# Tuning an antibody Fv against a YhgA-like putative transposase

The target is a putative transposase containing a YhgA-like domain: MNLKRSNEKREEYRKMYSDKESFLSLIQNFTSVSIAKELTLKNIELETSFICEYKGKEVDIIYKVFSKSGKVSHYIVLEFQTEMDTEIVPRLKSYREQIWKSFIMKKSLEEIEDKNFKLPKVIPVVLYSGPERLSRKKGILDIVESISEFSNNSSMKN

The starting antibody Fv is: VH: QVQLVQSGAEVKKPGASVKVSCKASGYTFLDYSIHWVRQAPGQGLEWMGRIFIELGFTKYAPRLQDRVTMTRDTSTSTVYMELSSLRSEDTAVYYCARFVRRDDDNPDDMDYWGQGTTVTVSS VL: DVVMTQSPLSLPVTLGQPASISCKSSQSVLSSDGNNYLNWFQQRPGQSPRRLIYKGSNRASGVPDRFSGSGSGTDFTLKISRVEAEDVGVYYCMQGLQFPGTFGQGTRLEIK

Here is the predicted structure of the unmutated complex.
Amino acid sequence: MNLKRSNEKREEYRKMYSDKESFLSLIQNFTSVSIAKELTLKNIELETSFICEYKGKEVDIIYKVFSKSGKVSHYIVLEFQTEMDTEIVPRLKSYREQIWKSFIMKKSLEEIEDKNFKLPKVIPVVLYSGPERLSRKKGILDIVESISEFSNNSSMKN
Amino acid sequence: QVQLVQSGAEVKKPGASVKVSCKASGYTFLDYSIHWVRQAPGQGLEWMGRIFIELGFTKYAPRLQDRVTMTRDTSTSTVYMELSSLRSEDTAVYYCARFVRRDDDNPDDMDYWGQGTTVTVSS
Amino acid sequence: DVVMTQSPLSLPVTLGQPASISCKSSQSVLSSDGNNYLNWFQQRPGQSPRRLIYKGSNRASGVPDRFSGSGSGTDFTLKISRVEAEDVGVYYCMQGLQFPGTFGQGTRLEIK
């Protein structure tokens, strides 16, 4: 395994997609994220106030998505992978719980008691850049979409 | 019928710990937070902390953060508040409370308080 | 911590007369969402507290219409239009905007 080149590529993608325009282009043109058409440069923001970690691996990129009312309605988690990872599902579930904890801890004492209070939805997007043919298509990462088990639960607000 | 039933009165010595239980019934336990409020004899109310039941997340008043622990057992619909390193100033009635979700017009959806648990700290 | 200051601390009232209690906060409790996170609680002798007013002016379910709350930002008032015997007790304001939540020191309402 070429670990140093994998880390350099991952860091290149982190830098590239920390830019809002690059991120938006990726989501809208290369993913099937359900809210992709609703995203604009004005309603997204890179999340930098906290870090999610699972067994020593930090989350790569998190974006906040704001509703028309100005509240956070979604988080989009970008995960860059250079090889298949059997821990991806439990890691992304752990990141979701950490995001929810951070979201709740920022609320005033009484905001979470409101009947209309809802936890924001967390949408994982996995970008695979392994040595396979898919990684070279169109000059950027080939498409990776939300893990269906994670996003397709009918009561999924989990 | 919503109820919060607390454990009985306790007498403790300084330096000990106390653990007060609060058993909830009559509603969907996971849908609400539980708050703890205490009241020293002849004094006003002091908010101690809350636990967000669904996820088990806690937030404590800074004055108490290093001595208080709140937990829940979803299988018994019970919340616990533990206060360690007790001092005479901790002598109080301790209340658990489920607060109404605001902007709810349901006549039955209101605040519910436990009956209170007297904790006396004396040497 | 946000300091909540009530006045008066002792309020003797004749049955049937109005009563008014002031609460001032050391910081605004008006949220950017337009709500004042200011509550009023009543504690009758020997009982657990009971919320009367939330968000500054809304009566909680089951609270008589003789109770009303007003104010915004840092200055709030609880009014009882005609005091009844059952209104004896201690009244607390409480803010829920800033962490930690904080109560006023209480106003004891007594019948003359």
């Amino acid at each position: 395994m070429n670990l140093k080149r994998s880390n350099e590529k991952r860091e290149e993608y982190r830098k590239m997609y920390s830019d809002k325009e690059s991120f938006l282009s990726l989501i809208q043109n290369f993913t099937s994220v359900s809210i992709a058409k609703e995203l604009t440069l004005k309603n997204i923001e890179l999340e930098t106030s906290f870090i999610c970690e699972y067994k020593g691996k930090e989350v790569d990129i998190i974006y906040k998505v704001f509703s028309k009312s100005g509240k956070v309605s979604h988080y989009i988690v970008l995960e860059f992978q250079t090889e298949m990872d059997t821990e991806i599902v439990p890691r992304l579930k752990s990141y979701r719980e950490q995001i929810w904890k951070s979201f709740i801890m920022k609320k005033s004492l009484e905001e979470i008691e409101d009947k209309n209070f809802k936890l924001p939805k967390v949408i994982p997007v996995v970008l695979y850049s392994g040595p396979e043919r898919l990684s070279r298509k169109k000059g950027i990462l080939d498409i990776v979409e939300s893990i269906s088990e994670f996003s397709n639960n009918s009561s999924m607000k989990n | 019928q919503v109820q919060l039933v607390q454990s009985g009165a306790e007498v403790k010595k300084p330096g000990a710990s106390v653990k007060v239980s609060c058993k909830a019934s009559g509603y969907t336990f996971l849908d609400y937070s539980i708050h703890w409020v205490r009241q020293a004899p002849g004094q006003g109310l002091e908010w101690m902390g809350r636990i967000f039941i669904e996820l088990g997340f806690t937030k404590y008043a800074p004055r108490l953060q290093d001595r208080v622990t709140m937990t829940r057992d979803t299988s018994t619909s019970t919340v616990y508040m533990e206060l360690s390193s007790l001092r005479s100033e901790d002598t109080a009635v301790y209340y658990c409370a489920r607060f109404v979700r605001r902007d709810d017009d349901n006549p039955d959806d209101m605040d519910y308080w436990g009956q209170g648990t007297t904790v006396t700290v004396s040497s | 911590d946000v300091v909540m200051t009530q006045s008066p601390l002792s309020l003797p009232v004749t049955l049937g007369q109005p009563a008014s209690i002031s609460c001032k906060s050391s910081q605004s409790v008006l949220s950017s969402d337009g709500n004042n996170y200011l509550n009023w609680f009543q504690q009758r002798p020997g009982q657990s507290p009971r919320r009367l007013i939330y968000k500054g002016s809304n009566r909680a379910s089951g609270v008589p219409d003789r109770f009303s709350g007003s104010g915004s930002g840092t200055d709030f008032t609880l009014k009882i239009s005609r005091v009844e015997a059952e209104d004896v007790g201690v009244y607390y304001c409480m803010q829920g905007l800033q962490f930690p939540g904080t109560f006023g020191q209480g106003t004891r309402l007594e019948i003359k």

The site runs from a helical stretch bearing W100, K101, I104 and M105, through S108 and L109, into a highly charged segment from E110 to K115. Antibody residues carry the label HC (heavy chain) or LC (light chain), and unlabelled residues belong to the target. Numbering is sequential along each chain and follows no antibody scheme. All structures and outcomes are computed rather than measured, with each effect judged by comparing predicted interfaces.

## The light chain beside S108 to E111

The first design makes the edit LC L97→Q in CDR-L3, where the leucine only grazes S108 and L109. The modelled interaction is essentially unchanged, and the starting Fv remains the running best. Glutamine grazes the same residues, which suggests that neither side chain contributes much.

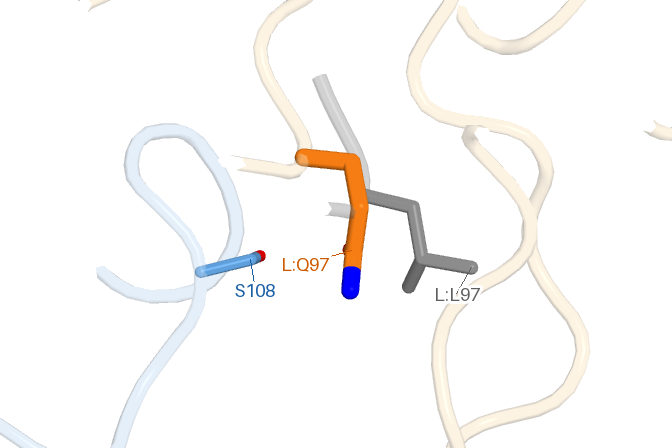
LC L97→Q near target S108, with the old side chain in gray, the new one in orange and the target in blue. In every panel, a dashed line is a polar contact in that particular model; only those that persist from model to model count as bonds in the text.

Next door, LC G96→L replaces a glycine whose backbone hydrogen-bonds to the backbones of L109 and E110. The modelled interaction gets far weaker, so glycine stays. The antibody can no longer be placed reliably on the target. Backbones that approach this closely probably leave no room for a leucine side chain.

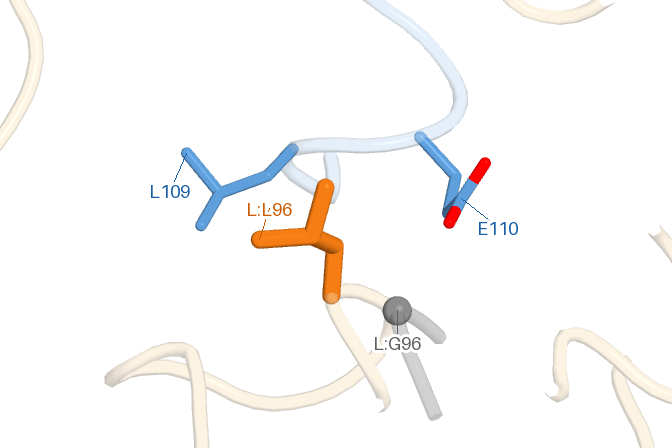
LC G96→L, shown with target L109 and E110.

In CDR-L1, LC S31→H changes a serine that has no consistent contact with the target. This strengthens the modelled interaction, and the design becomes the running best. Histidine forms a hydrogen bond to E111, plausibly because its longer side chain reaches a carboxylate too distant for serine.

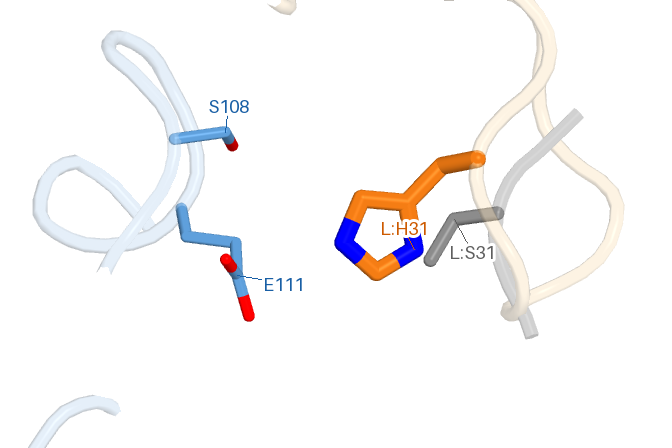
LC S31→H, shown with target S108 and E111.

## Around the charged segment

The edit HC S33→N alters a CDR-H1 serine that already hydrogen-bonds to E113. The modelled interaction gets stronger, and the edit is carried forward. Asparagine keeps the bond and also packs against E113, while HC D104 gains a salt bridge to K115. The larger amide seems to fit more snugly while still offering the glutamate a hydrogen bond donor.

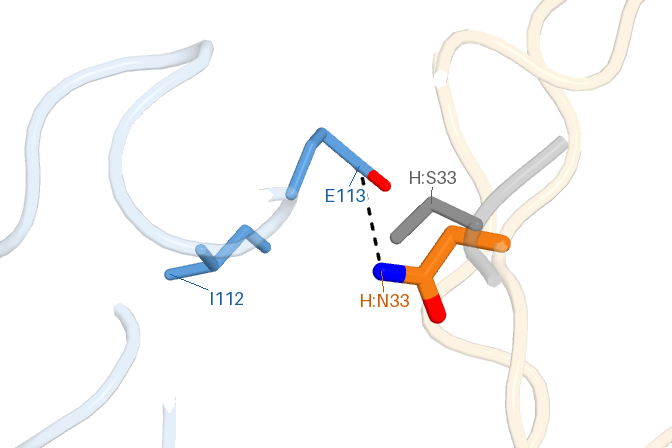
HC S33→N beside target I112 and E113.

The next design pairs HC R101→Y with HC R102→S in CDR-H3. In the running best, the first arginine hydrogen-bonds to the E110 backbone and the second has no settled partner. Together the edits give a stronger modelled interaction, and both are kept.

HC Y101 lies against E110 and E113 and makes backbone-to-backbone hydrogen bonds with E113 and K115, while HC S102 rests on K115. Packing also appears between HC H35 and E113, HC F52 and L119, and LC Y37 and S108, although LC R51 loses its salt bridge to E110. The loop may settle better without adjacent arginines, but neither edit can be credited alone.

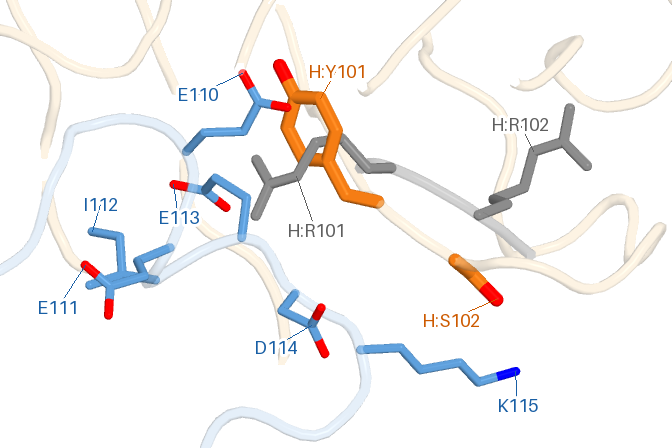
HC R101→Y and HC R102→S along target residues E110 to K115.

LC N39→S shortens a CDR-L1 side chain that hydrogen-bonds to E110. The modelled interaction holds about level, and the running best keeps its asparagine. Serine scarcely reaches E110, and HC H35 stops packing against E113. The lost hydrogen bond appears dispensable, perhaps because E110 has other partners.

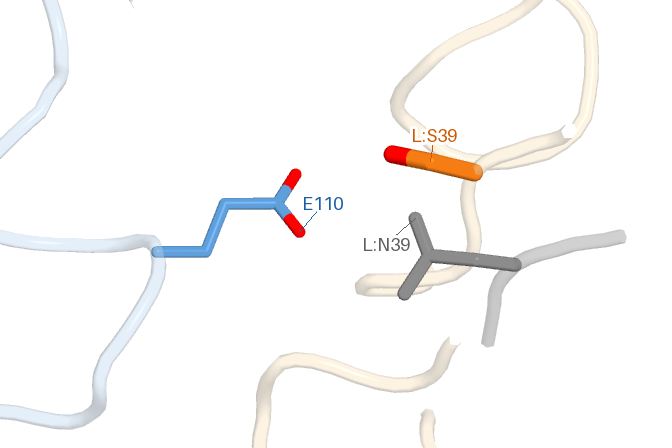
LC N39→S beside target E110.

Back in CDR-H3, HC F99→R comes with HC V100→E. The phenylalanine only brushes E113, and the valine only brushes E113 and K115. A far weaker modelled interaction results, and both edits are dropped. The prediction yields no dependable arrangement from which to read new contacts. Two charges in place of hydrophobic residues might disturb the loop's own packing, though either edit could be responsible.

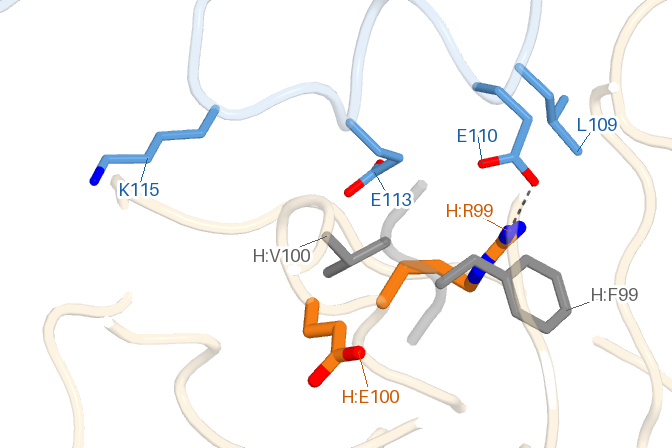
HC F99→R and HC V100→E, shown with target L109, E110, E113 and K115.

## CDR-H2 on the helix, and the CDR3 loops

Another design combines HC F57→L with HC F99→L. The first phenylalanine lies against W100, K101 and I104, while the second has only glancing contact with E113. The modelled interaction becomes stronger, and both leucines join the running best.

HC L57 covers K101, I104 and M105, and HC L99 stays marginal. Elsewhere, HC L55 gains contact with K101, HC Y32 meets K115, and HC Y101 hydrogen-bonds to the E110 backbone. The HC D104 salt bridge to K115 and the LC Y37 contact with S108 disappear. Leucine may follow the helix surface better than a flat ring does, but the gain belongs to the pair of edits.

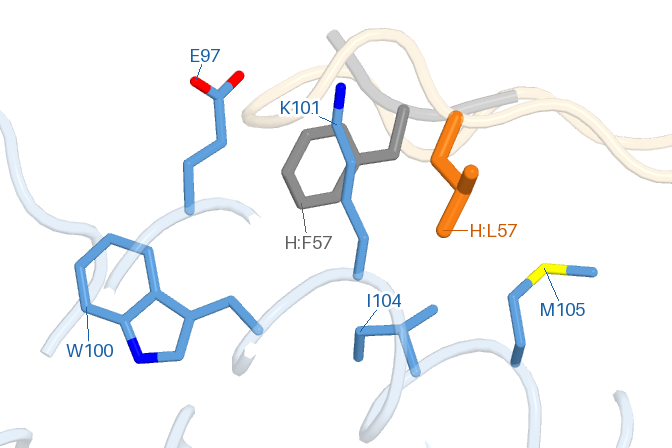
HC F57→L, shown with target E97, W100, K101, I104 and M105.

HC L57→G then removes the side chain lying across K101, I104 and M105. The modelled interaction weakens sharply, so leucine is retained. Glycine makes only faint contact with K101, and K115 loses HC Y32 while regaining its salt bridge to HC D104. The likely cost is the loss of nonpolar cover over the helix, possibly along with a more flexible loop.

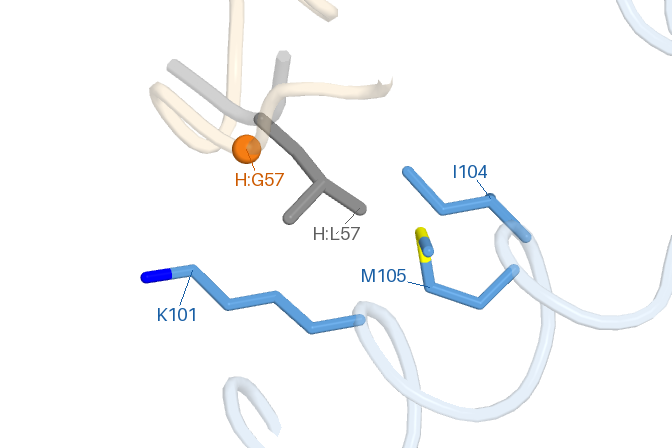
HC L57→G opposite target K101, I104 and M105.

One design edits both chains, with HC S102→R and LC F99→I. The serine rests against K115, and the light-chain phenylalanine has no regular target contact. The modelled interaction is much weaker, and neither edit is kept.

The arginine finds no stable partner, although the isoleucine now touches L109. The backbone bond to L109 moves from LC G96 to LC L97, HC Y101 switches from the backbone of E110 to its side chain, and HC Y32 leaves K115. Repulsion between arginine and K115 could contribute, as could the rearranged CDR-L3 contacts, and this design cannot separate them.

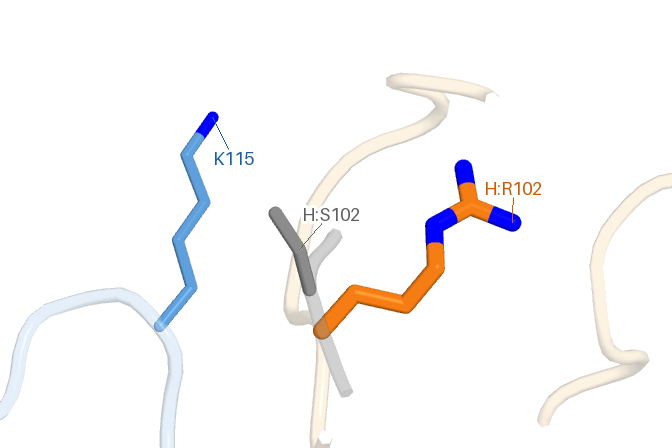
HC S102→R beside target K115.

HC F52→Y adds a hydroxyl to a CDR-H2 ring that sits against I104 and I112. The modelled interaction gets weaker, leaving phenylalanine in the running best. Tyrosine touches the same isoleucines, so the contacts do not explain the decline. One possibility is that a polar hydroxyl is costly to bury there.

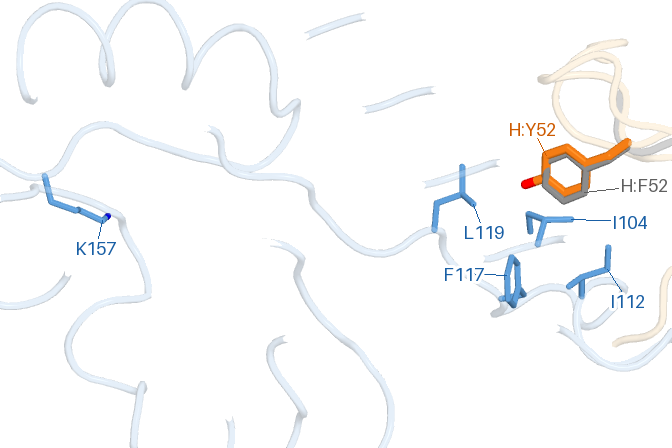
HC F52→Y among target I104, I112, F117, L119 and K157.

## Hydrogen bonds along L109 to K115

HC Y101→N replaces a tyrosine that presses against E110, E113 and D114 and hydrogen-bonds to the backbones of E110, E113 and K115. Little changes in the strength of the modelled interaction, and the running best keeps tyrosine.

Asparagine preserves that packing and the backbone pairing with E113 and K115, and it hydrogen-bonds to the side chains of E110 and D114. HC D104 regains its salt bridge, while HC Y32 loses K115, HC H35 loses its packing with E113, and LC G96 loses its bond to L109. These exchanges may cancel out, and an aromatic ring appears optional here.

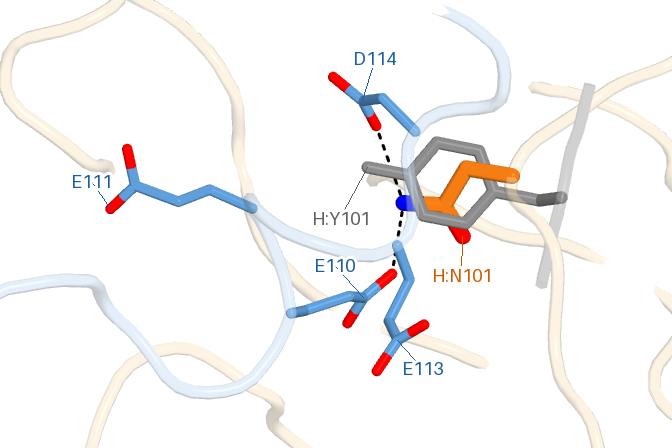
HC Y101→N, shown with target E110, E111, E113 and D114.

HC N33→D is tried together with LC L97→I. The asparagine hydrogen-bonds to E113, and the leucine skims S108 and L109. This pair makes the modelled interaction far weaker and is set aside. Aspartate places a negative charge near E113 where the hydrogen bond was, and HC Y32 loses contact with K115. Since isoleucine stays as peripheral as leucine, charge repulsion is the likelier cause, although it is not tested alone.

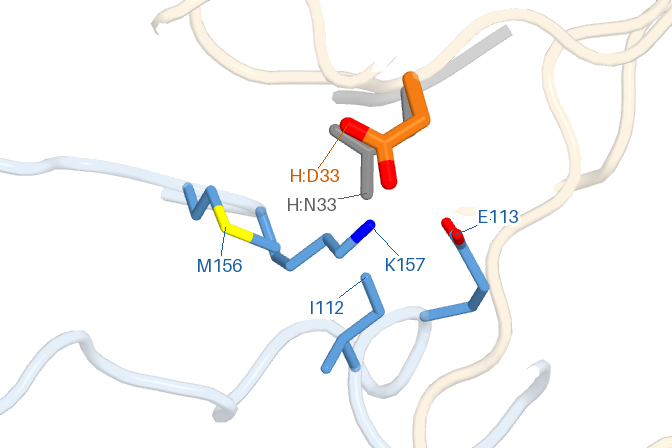
HC N33→D, shown with target I112, E113, M156 and K157.

The edits HC S102→W and LC G96→Y replace the serine beside K115 and the glycine that pairs with the L109 and E110 backbones. The modelled interaction weakens greatly, and the running best stands. No trustworthy placement of the antibody emerges. Crowding at LC position 96 would agree with the earlier leucine result, but the tryptophan may also contribute.

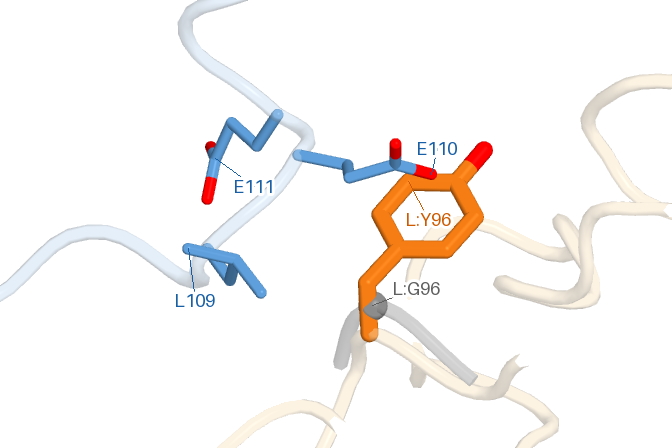
LC G96→Y, laid onto the earlier design's pose, with target L109, E110 and E111.

## The interface as a whole

The best design overall carries LC S31→H, HC S33→N, HC F57→L, HC F99→L, HC R101→Y and HC R102→S. Its modelled interaction is far stronger than that of the starting Fv, and its interface is predicted with confidence.

Its sequence is: VH: QVQLVQSGAEVKKPGASVKVSCKASGYTFLDYNIHWVRQAPGQGLEWMGRIFIELGLTKYAPRLQDRVTMTRDTSTSTVYMELSSLRSEDTAVYYCARLVYSDDDNPDDMDYWGQGTTVTVSS VL: DVVMTQSPLSLPVTLGQPASISCKSSQSVLHSDGNNYLNWFQQRPGQSPRRLIYKGSNRASGVPDRFSGSGSGTDFTLKISRVEAEDVGVYYCMQGLQFPGTFGQGTRLEIK

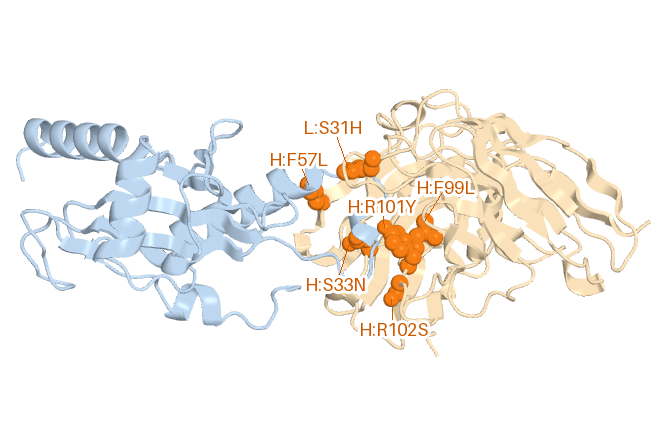
The whole final complex, with the target in pale blue, the antibody in pale orange and the side chains that differ from the start as orange spheres.

Over K101, I104, M105 and I112, the predictions favor nonpolar cover from HC L57 and HC F52. At the acidic residues they favor hydrogen bond donors, with LC H31 facing E111 and HC N33 facing E113. Backbone pairing also appears to carry the interface, through LC G96 and through HC position 101, where tyrosine and asparagine serve about equally. A small serine at HC 102 and a leucine at HC 99 are favored too, though only on the evidence of paired edits.

There is some latitude at LC 39, which tolerates serine, and at LC 97, which tolerates glutamine. The predictions argue against bulk at LC 96, glycine at HC 57 and an added hydroxyl at HC 52. With less certainty, because the edits come in pairs, they also disfavor an acid at HC 33, charges at HC 99 and HC 100, and large side chains at HC 102.